Engineer: The target is a DUF6968 domain-containing protein from Lysobacter: MWLAERRLRRVAADGSVATVRVRIGQPRTHRDDCVCAVELDSGSGPASRHEIHGVDAWQAIVLAMGFARAMLQAQLRQGHRLLWPDDDEPYALDDLFPSAK

The starting antibody Fv is: VH: QVQLVQSGAEVKKPGASVKVSCKGSGYGNAMLNIHWVRQAPGQRLEWIGEIRTLWDEAYYNQKFKGRVTLTVDISASTAYMELSSLRSEDTAVYYCARPKISRRKLNDLEVWGQGTLVTVSS VL: DVVMTQSPLSLPVTPGEPASISCRSSQSLVDSDGDNYLNWYLQKPGQSPQLLIYGGSNRDSGVPDRFSGSGSGTDFTLKISRVEAEDVGVYYCMQSLNNISTFGQGTKVEIK

Where do they meet?

Analyst: Heavy chain (HC) residues lie along the target's Glu51–Gly54 strand and against a helical surface bearing Leu63, Gly66, Phe67 and Ala70. The light chain (LC) makes no steady contact. Antibody residues here carry a chain label, and numbering is sequential along each chain. All structures and binding changes are computational predictions, not observations.

Engineer: What does HC Gly28 to Trp do? This CDR-H1 glycine forms a backbone-to-backbone hydrogen bond with target Glu51.

Analyst: The mutant ranks lower than the starting baseline. It cannot be placed reliably on the target, so poor tolerance of bulk beside the strand is only a guess.

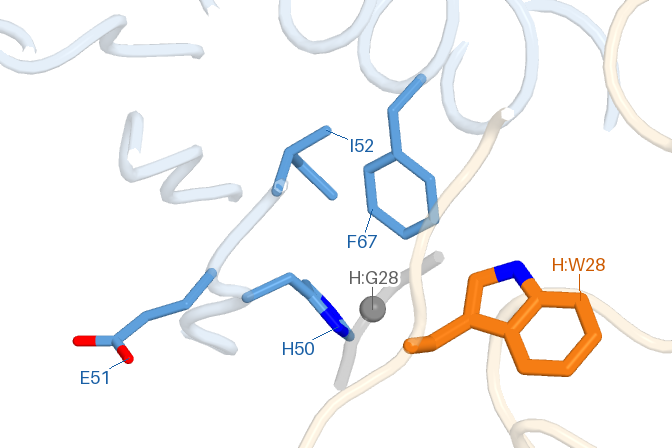
HC Gly28 to Trp, with the old residue gray, the new one orange, and target His50, Glu51, Ile52 and Phe67 blue. The close-ups each come from a single predicted structure, whose polar contacts are dashed; the text counts only contacts that most of the models share.

Engineer: And HC Trp55 to Glu, in CDR-H2, where the tryptophan rests on target Ala100?

Analyst: Predicted affinity increases, and this becomes the baseline. The glutamate has no lasting target contact, so contacts don't explain the gain. A charged side chain may simply suit an exposed position.

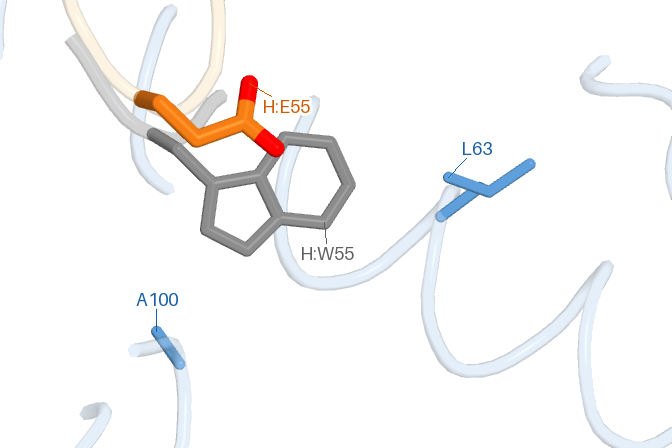
HC Trp55 to Glu, with target Leu63 and Ala100.

Engineer: HC Asn29, in CDR-H1, touches target Ile52 and His53 and hydrogen-bonds to the latter's backbone. What about HC Asn29 to Leu?

Analyst: It is predicted to be neutral, so asparagine stays. Leucine only grazes target Glu51 and His53, and HC Tyr27 leaves His53. New contacts may compensate: HC Ala30 and HC Leu54 reach target Phe67, and HC Ser77 hydrogen-bonds to target His50.

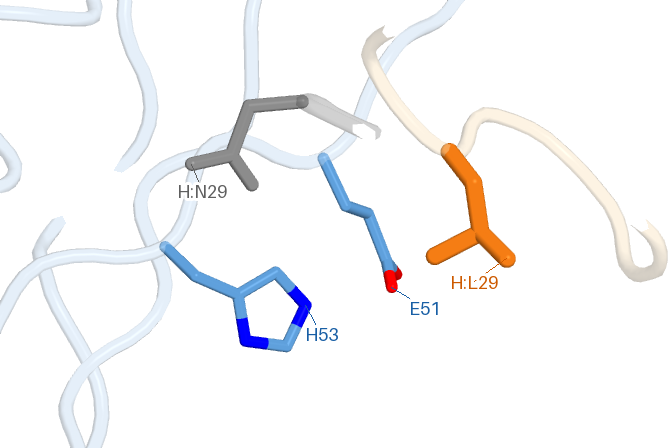
HC Asn29 to Leu near target Glu51 and His53, with the old binder laid onto the new pose.

Engineer: How does HC Gly28 to His fare, at the glycine bonded to target Glu51?

Analyst: It underperforms the baseline in silico. Histidine finds no stable contact and the pose shifts. HC Asn29 switches its hydrogen bond from the backbone of target His53 to that of Arg49, and HC Ser102 loses its bond to target Gln59. A side chain here probably disturbs alignment with the strand.

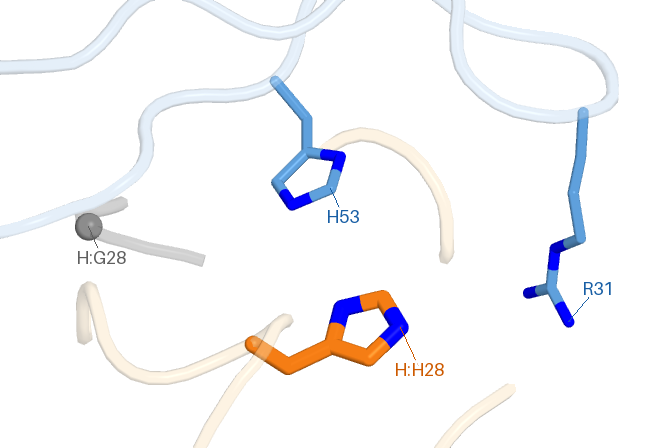
HC Gly28 to His near target Arg31 and His53, with the old binder laid onto the new pose.

Engineer: In CDR-H3, HC Ile101 lies against target His53 and Gly54, and HC Arg103 against Val55. What about HC Ile101 to Arg with HC Arg103 to Leu?

Analyst: Predicted affinity decreases sharply. No trustworthy pose emerges, and neither mutation can be blamed alone.

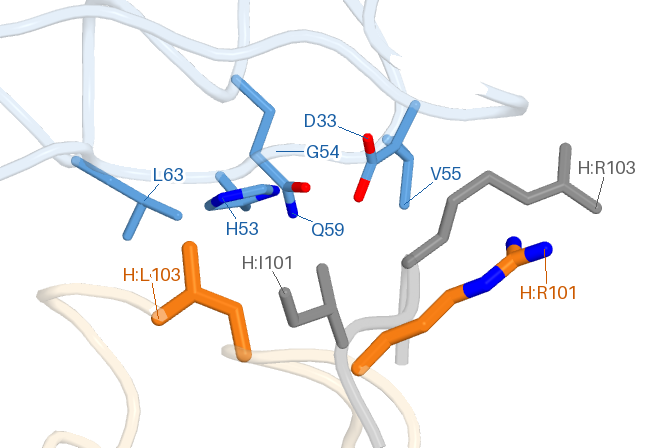
HC Ile101 to Arg and HC Arg103 to Leu, with target His53, Gly54 and Val55.

Engineer: And just HC Arg103 to Lys, at that contact with target Val55?

Analyst: It ranks about level with the baseline, which is kept. Lysine only brushes Val55, suggesting that close packing there matters little, at least while the positive charge remains.

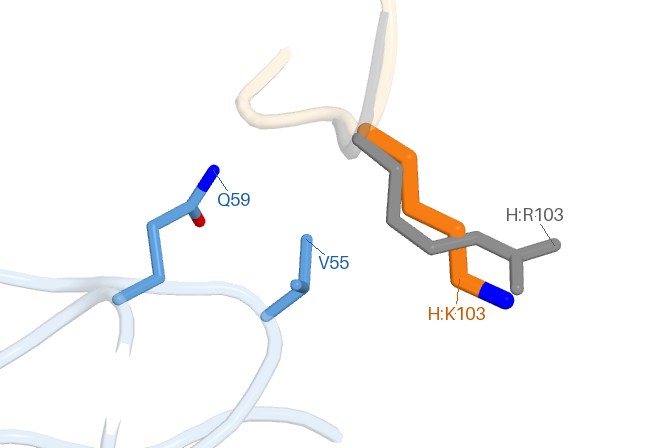
HC Arg103 to Lys, with target Val55 and Gln59.

Engineer: HC Thr53, in CDR-H2, has no regular contact with the target. What does HC Thr53 to Leu do?

Analyst: The mutation is predicted to be beneficial and is carried forward. Leucine reaches target Phe67 and Ala70, while HC Leu32 gains target Leu63 and framework HC Ile74 gains target Met71. A longer, nonpolar side chain plausibly fills space over the hydrophobic helical surface.

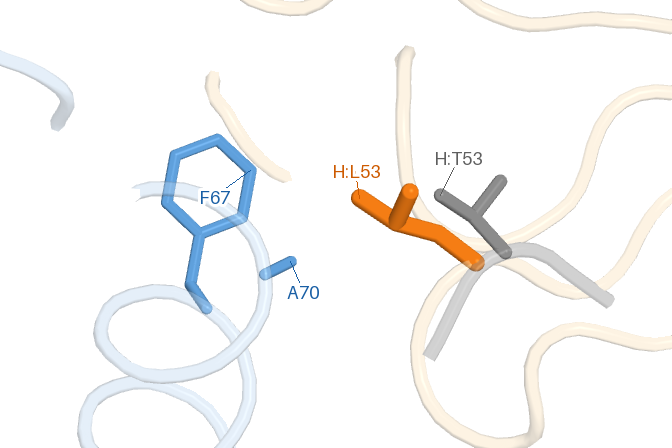
HC Thr53 to Leu, with target Phe67 and Ala70.

Engineer: What about HC Ile101 to Pro? The isoleucine now touches target His53, Gly54 and Val55.

Analyst: This mutant is expected to be a weaker binder. Proline trades Val55 for target Asp33. Although HC Tyr27 gains contacts, HC Gly28 and HC Asn29 lose their hydrogen bonds to the strand. Proline's constrained backbone may change how the antibody sits.

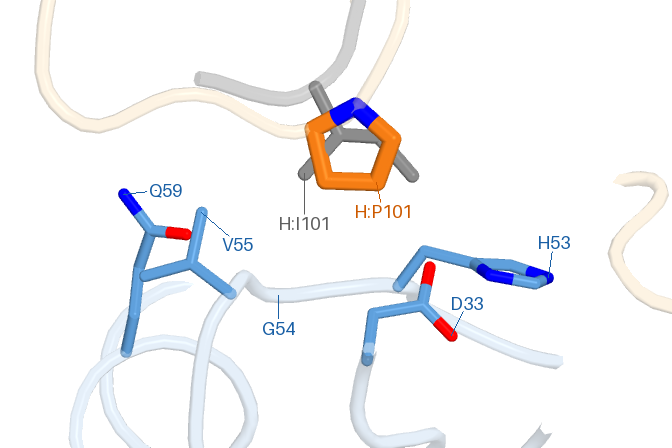
HC Ile101 to Pro, with target Asp33, His53, Gly54 and Val55.

Engineer: In CDR-H1, what about HC Gly26 to Ser with HC Met31 to Leu? The glycine skims target Glu51, and the methionine skims Phe67.

Analyst: The pair outperforms the baseline in silico and replaces it. Serine's backbone hydrogen-bonds to that of Glu51, and leucine settles against Phe67. HC Ile74 gains target His50, while HC Asn29 loses target Ile52. Better strand pairing and hydrophobic packing could both contribute, but their effects aren't separated.

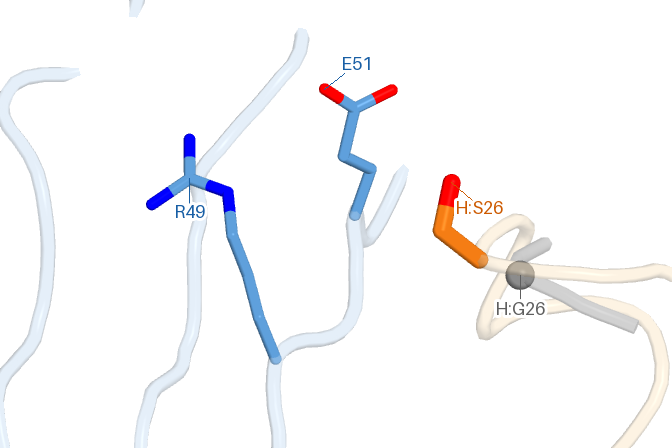
HC Gly26 to Ser, with target Arg49 and Glu51.

Engineer: HC Leu53 sits on target Phe67 and Ala70. How does HC Leu53 to Trp compare?

Analyst: It ranks far lower. Tryptophan keeps only Phe67. The bond from HC Ser26 to target Glu51 disappears, as do the contacts of HC Leu31 with Phe67 and HC Ile74 with target His50. The large ring probably pushes its neighbours out of position.

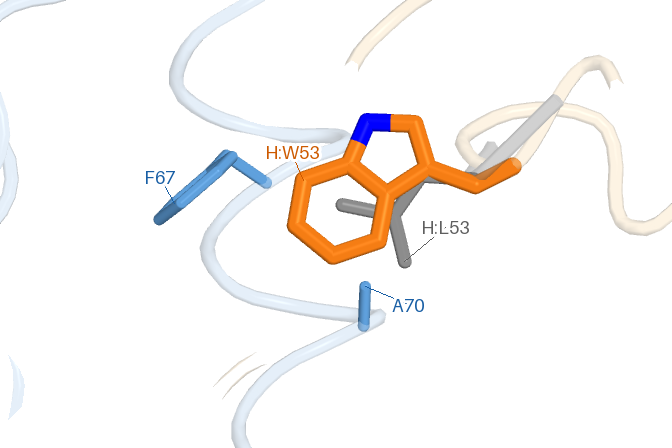
HC Leu53 to Trp, with target Phe67 and Ala70.

Engineer: And HC Ile101 to Met? In this baseline, isoleucine covers target His53 and Gly54.

Analyst: Predicted affinity decreases, even though methionine keeps those contacts and adds target Asp33 and Val55. The contacts don't account for that. Perhaps a flexible chain costs more to order than branched isoleucine.

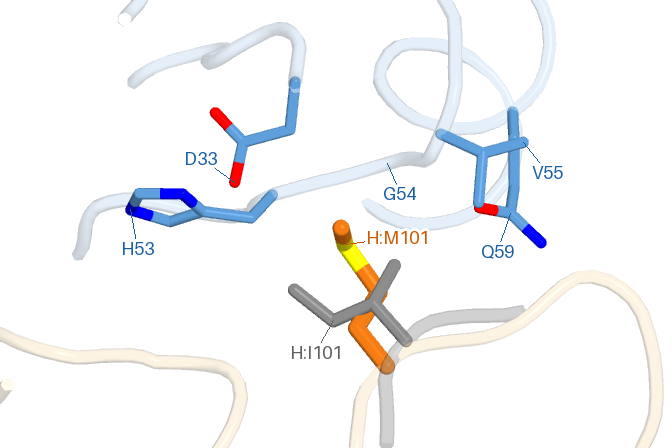
HC Ile101 to Met, with target Asp33, His53, Gly54 and Val55.

Engineer: Suppose HC Ile101 to Tyr, at that same patch, comes with HC Ser102 to Ile. The serine has a backbone hydrogen bond to target Gln59.

Analyst: Together they are predicted to be strongly deleterious. That bond survives, but tyrosine touches target Asp33 and Val55 instead of His53 and Gly54. HC Ser26, HC Ile74 and HC Arg103 lose target Glu51, His50 and Val55, respectively. Added bulk at either position may be responsible.

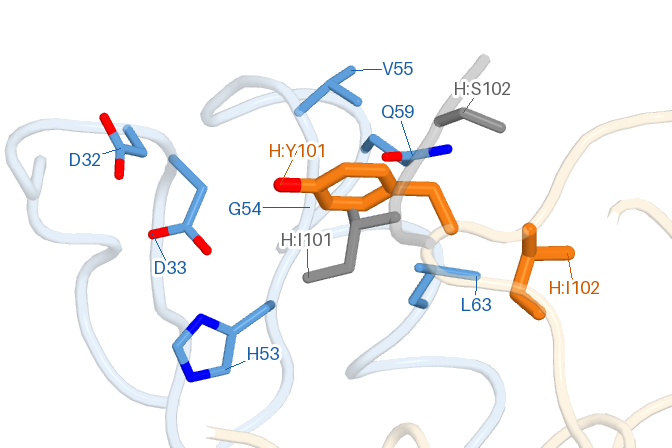
HC Ile101 to Tyr and HC Ser102 to Ile, with target Asp33, His53, Gly54, Val55 and Gln59.

Engineer: What does HC Leu53 to Tyr do, where leucine meets target Phe67 and Ala70?

Analyst: It underperforms badly in silico. Tyrosine keeps only Ala70. HC Asn29 regains target Ile52, but HC Ser26, HC Leu31 and HC Ile74 suffer the same losses as with tryptophan. The space seems to fit leucine better than a large aromatic ring.

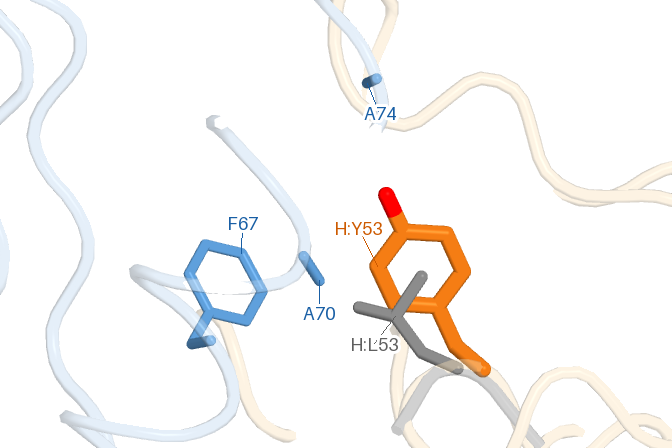
HC Leu53 to Tyr, with target Phe67, Ala70 and Ala74.

Engineer: How about HC Tyr27 to Arg with HC Asn29 to Asp? Both old residues touch target His53, and asparagine bonds to its backbone.

Analyst: The mutant ranks lower. Arginine touches and hydrogen-bonds to His53, while aspartate touches it without the backbone bond. HC Leu31, HC Ile74 and HC Ile101 lose target Phe67, His50 and His53, respectively. Losing asparagine's hydrogen-bond donor might contribute, but leucine there is predicted to be neutral on an earlier baseline, so the cause is unresolved.

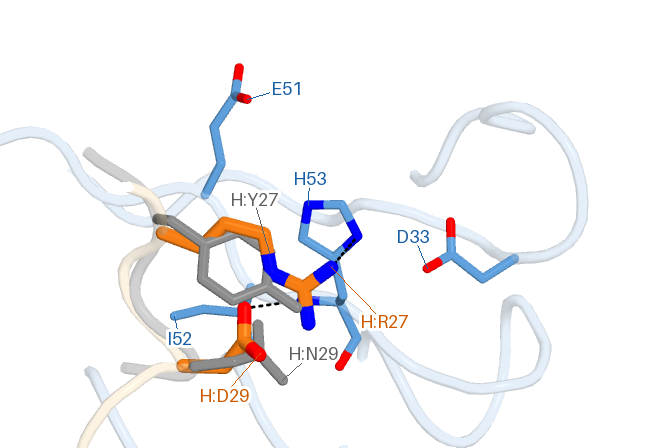
HC Tyr27 to Arg and HC Asn29 to Asp, with target Asp33, Glu51, Ile52 and His53.

Engineer: And HC Gly28 to Leu, where glycine still pairs with the backbone of target Glu51?

Analyst: It is expected to be a much weaker binder. Leucine merely grazes Glu51, HC Leu53 loses target Ala70, and HC Ile74 loses target His50. As with tryptophan and histidine, the side chain probably obstructs the backbone's close approach.

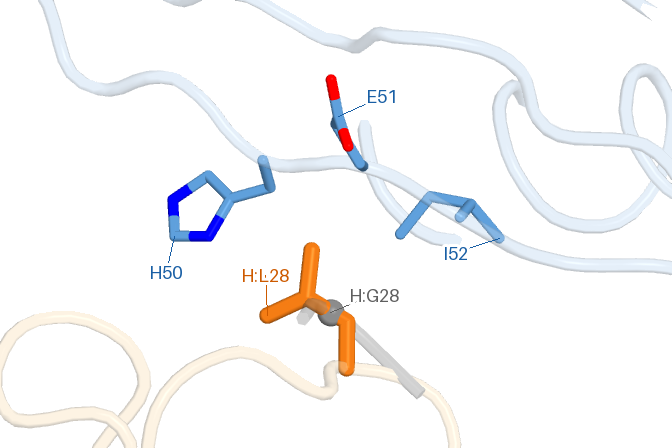
HC Gly28 to Leu, with target His50, Glu51 and Ile52.

Engineer: Which design ranks highest overall?

Analyst: The one combining HC Gly26 to Ser, HC Met31 to Leu, HC Thr53 to Leu and HC Trp55 to Glu. It ranks far higher than the start, with a confidently predicted interface. Its sequence is: VH: QVQLVQSGAEVKKPGASVKVSCKGSSYGNALLNIHWVRQAPGQRLEWIGEIRLLEDEAYYNQKFKGRVTLTVDISASTAYMELSSLRSEDTAVYYCARPKISRRKLNDLEVWGQGTLVTVSS VL: DVVMTQSPLSLPVTPGEPASISCRSSQSLVDSDGDNYLNWYLQKPGQSPQLLIYGGSNRDSGVPDRFSGSGSGTDFTLKISRVEAEDVGVYYCMQSLNNISTFGQGTKVEIK

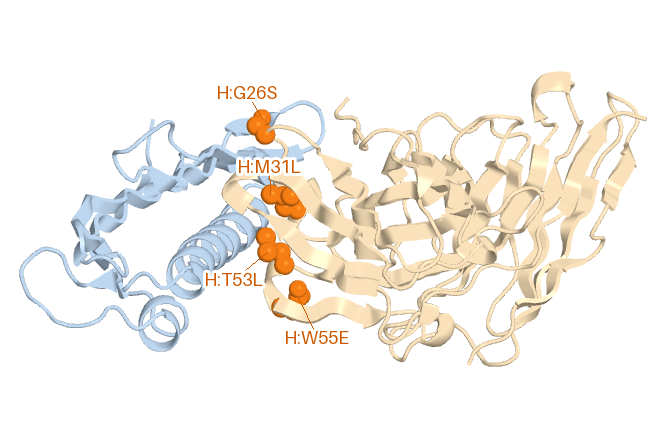
The final complex, with the target pale blue, the binder pale orange and side chains that differ from the start as orange spheres.

Engineer: So what does this target want from a binder?

Analyst: The predictions favor backbone pairing along its strand and aliphatic packing on its helical surface. HC Ser26 and HC Gly28 pair with target Glu51, while HC Tyr27, HC Asn29 and branched HC Ile101 gather around target His53. Leucines at HC positions 31, 32, 53 and 54, with HC Ile74, cover the target's patch from Leu63 to Met71. HC Ser102 bonds to target Gln59, and HC Asp56 forms a salt bridge with target Arg77, though neither is tested alone. Glutamate is preferred to tryptophan at HC position 55, and HC position 103 accepts arginine or lysine.

They disfavor bulky replacements for HC Gly28, large aromatics at HC position 53, and proline or methionine at HC position 101. A fit that preserves neighbouring interactions appears to matter more than extra contacts.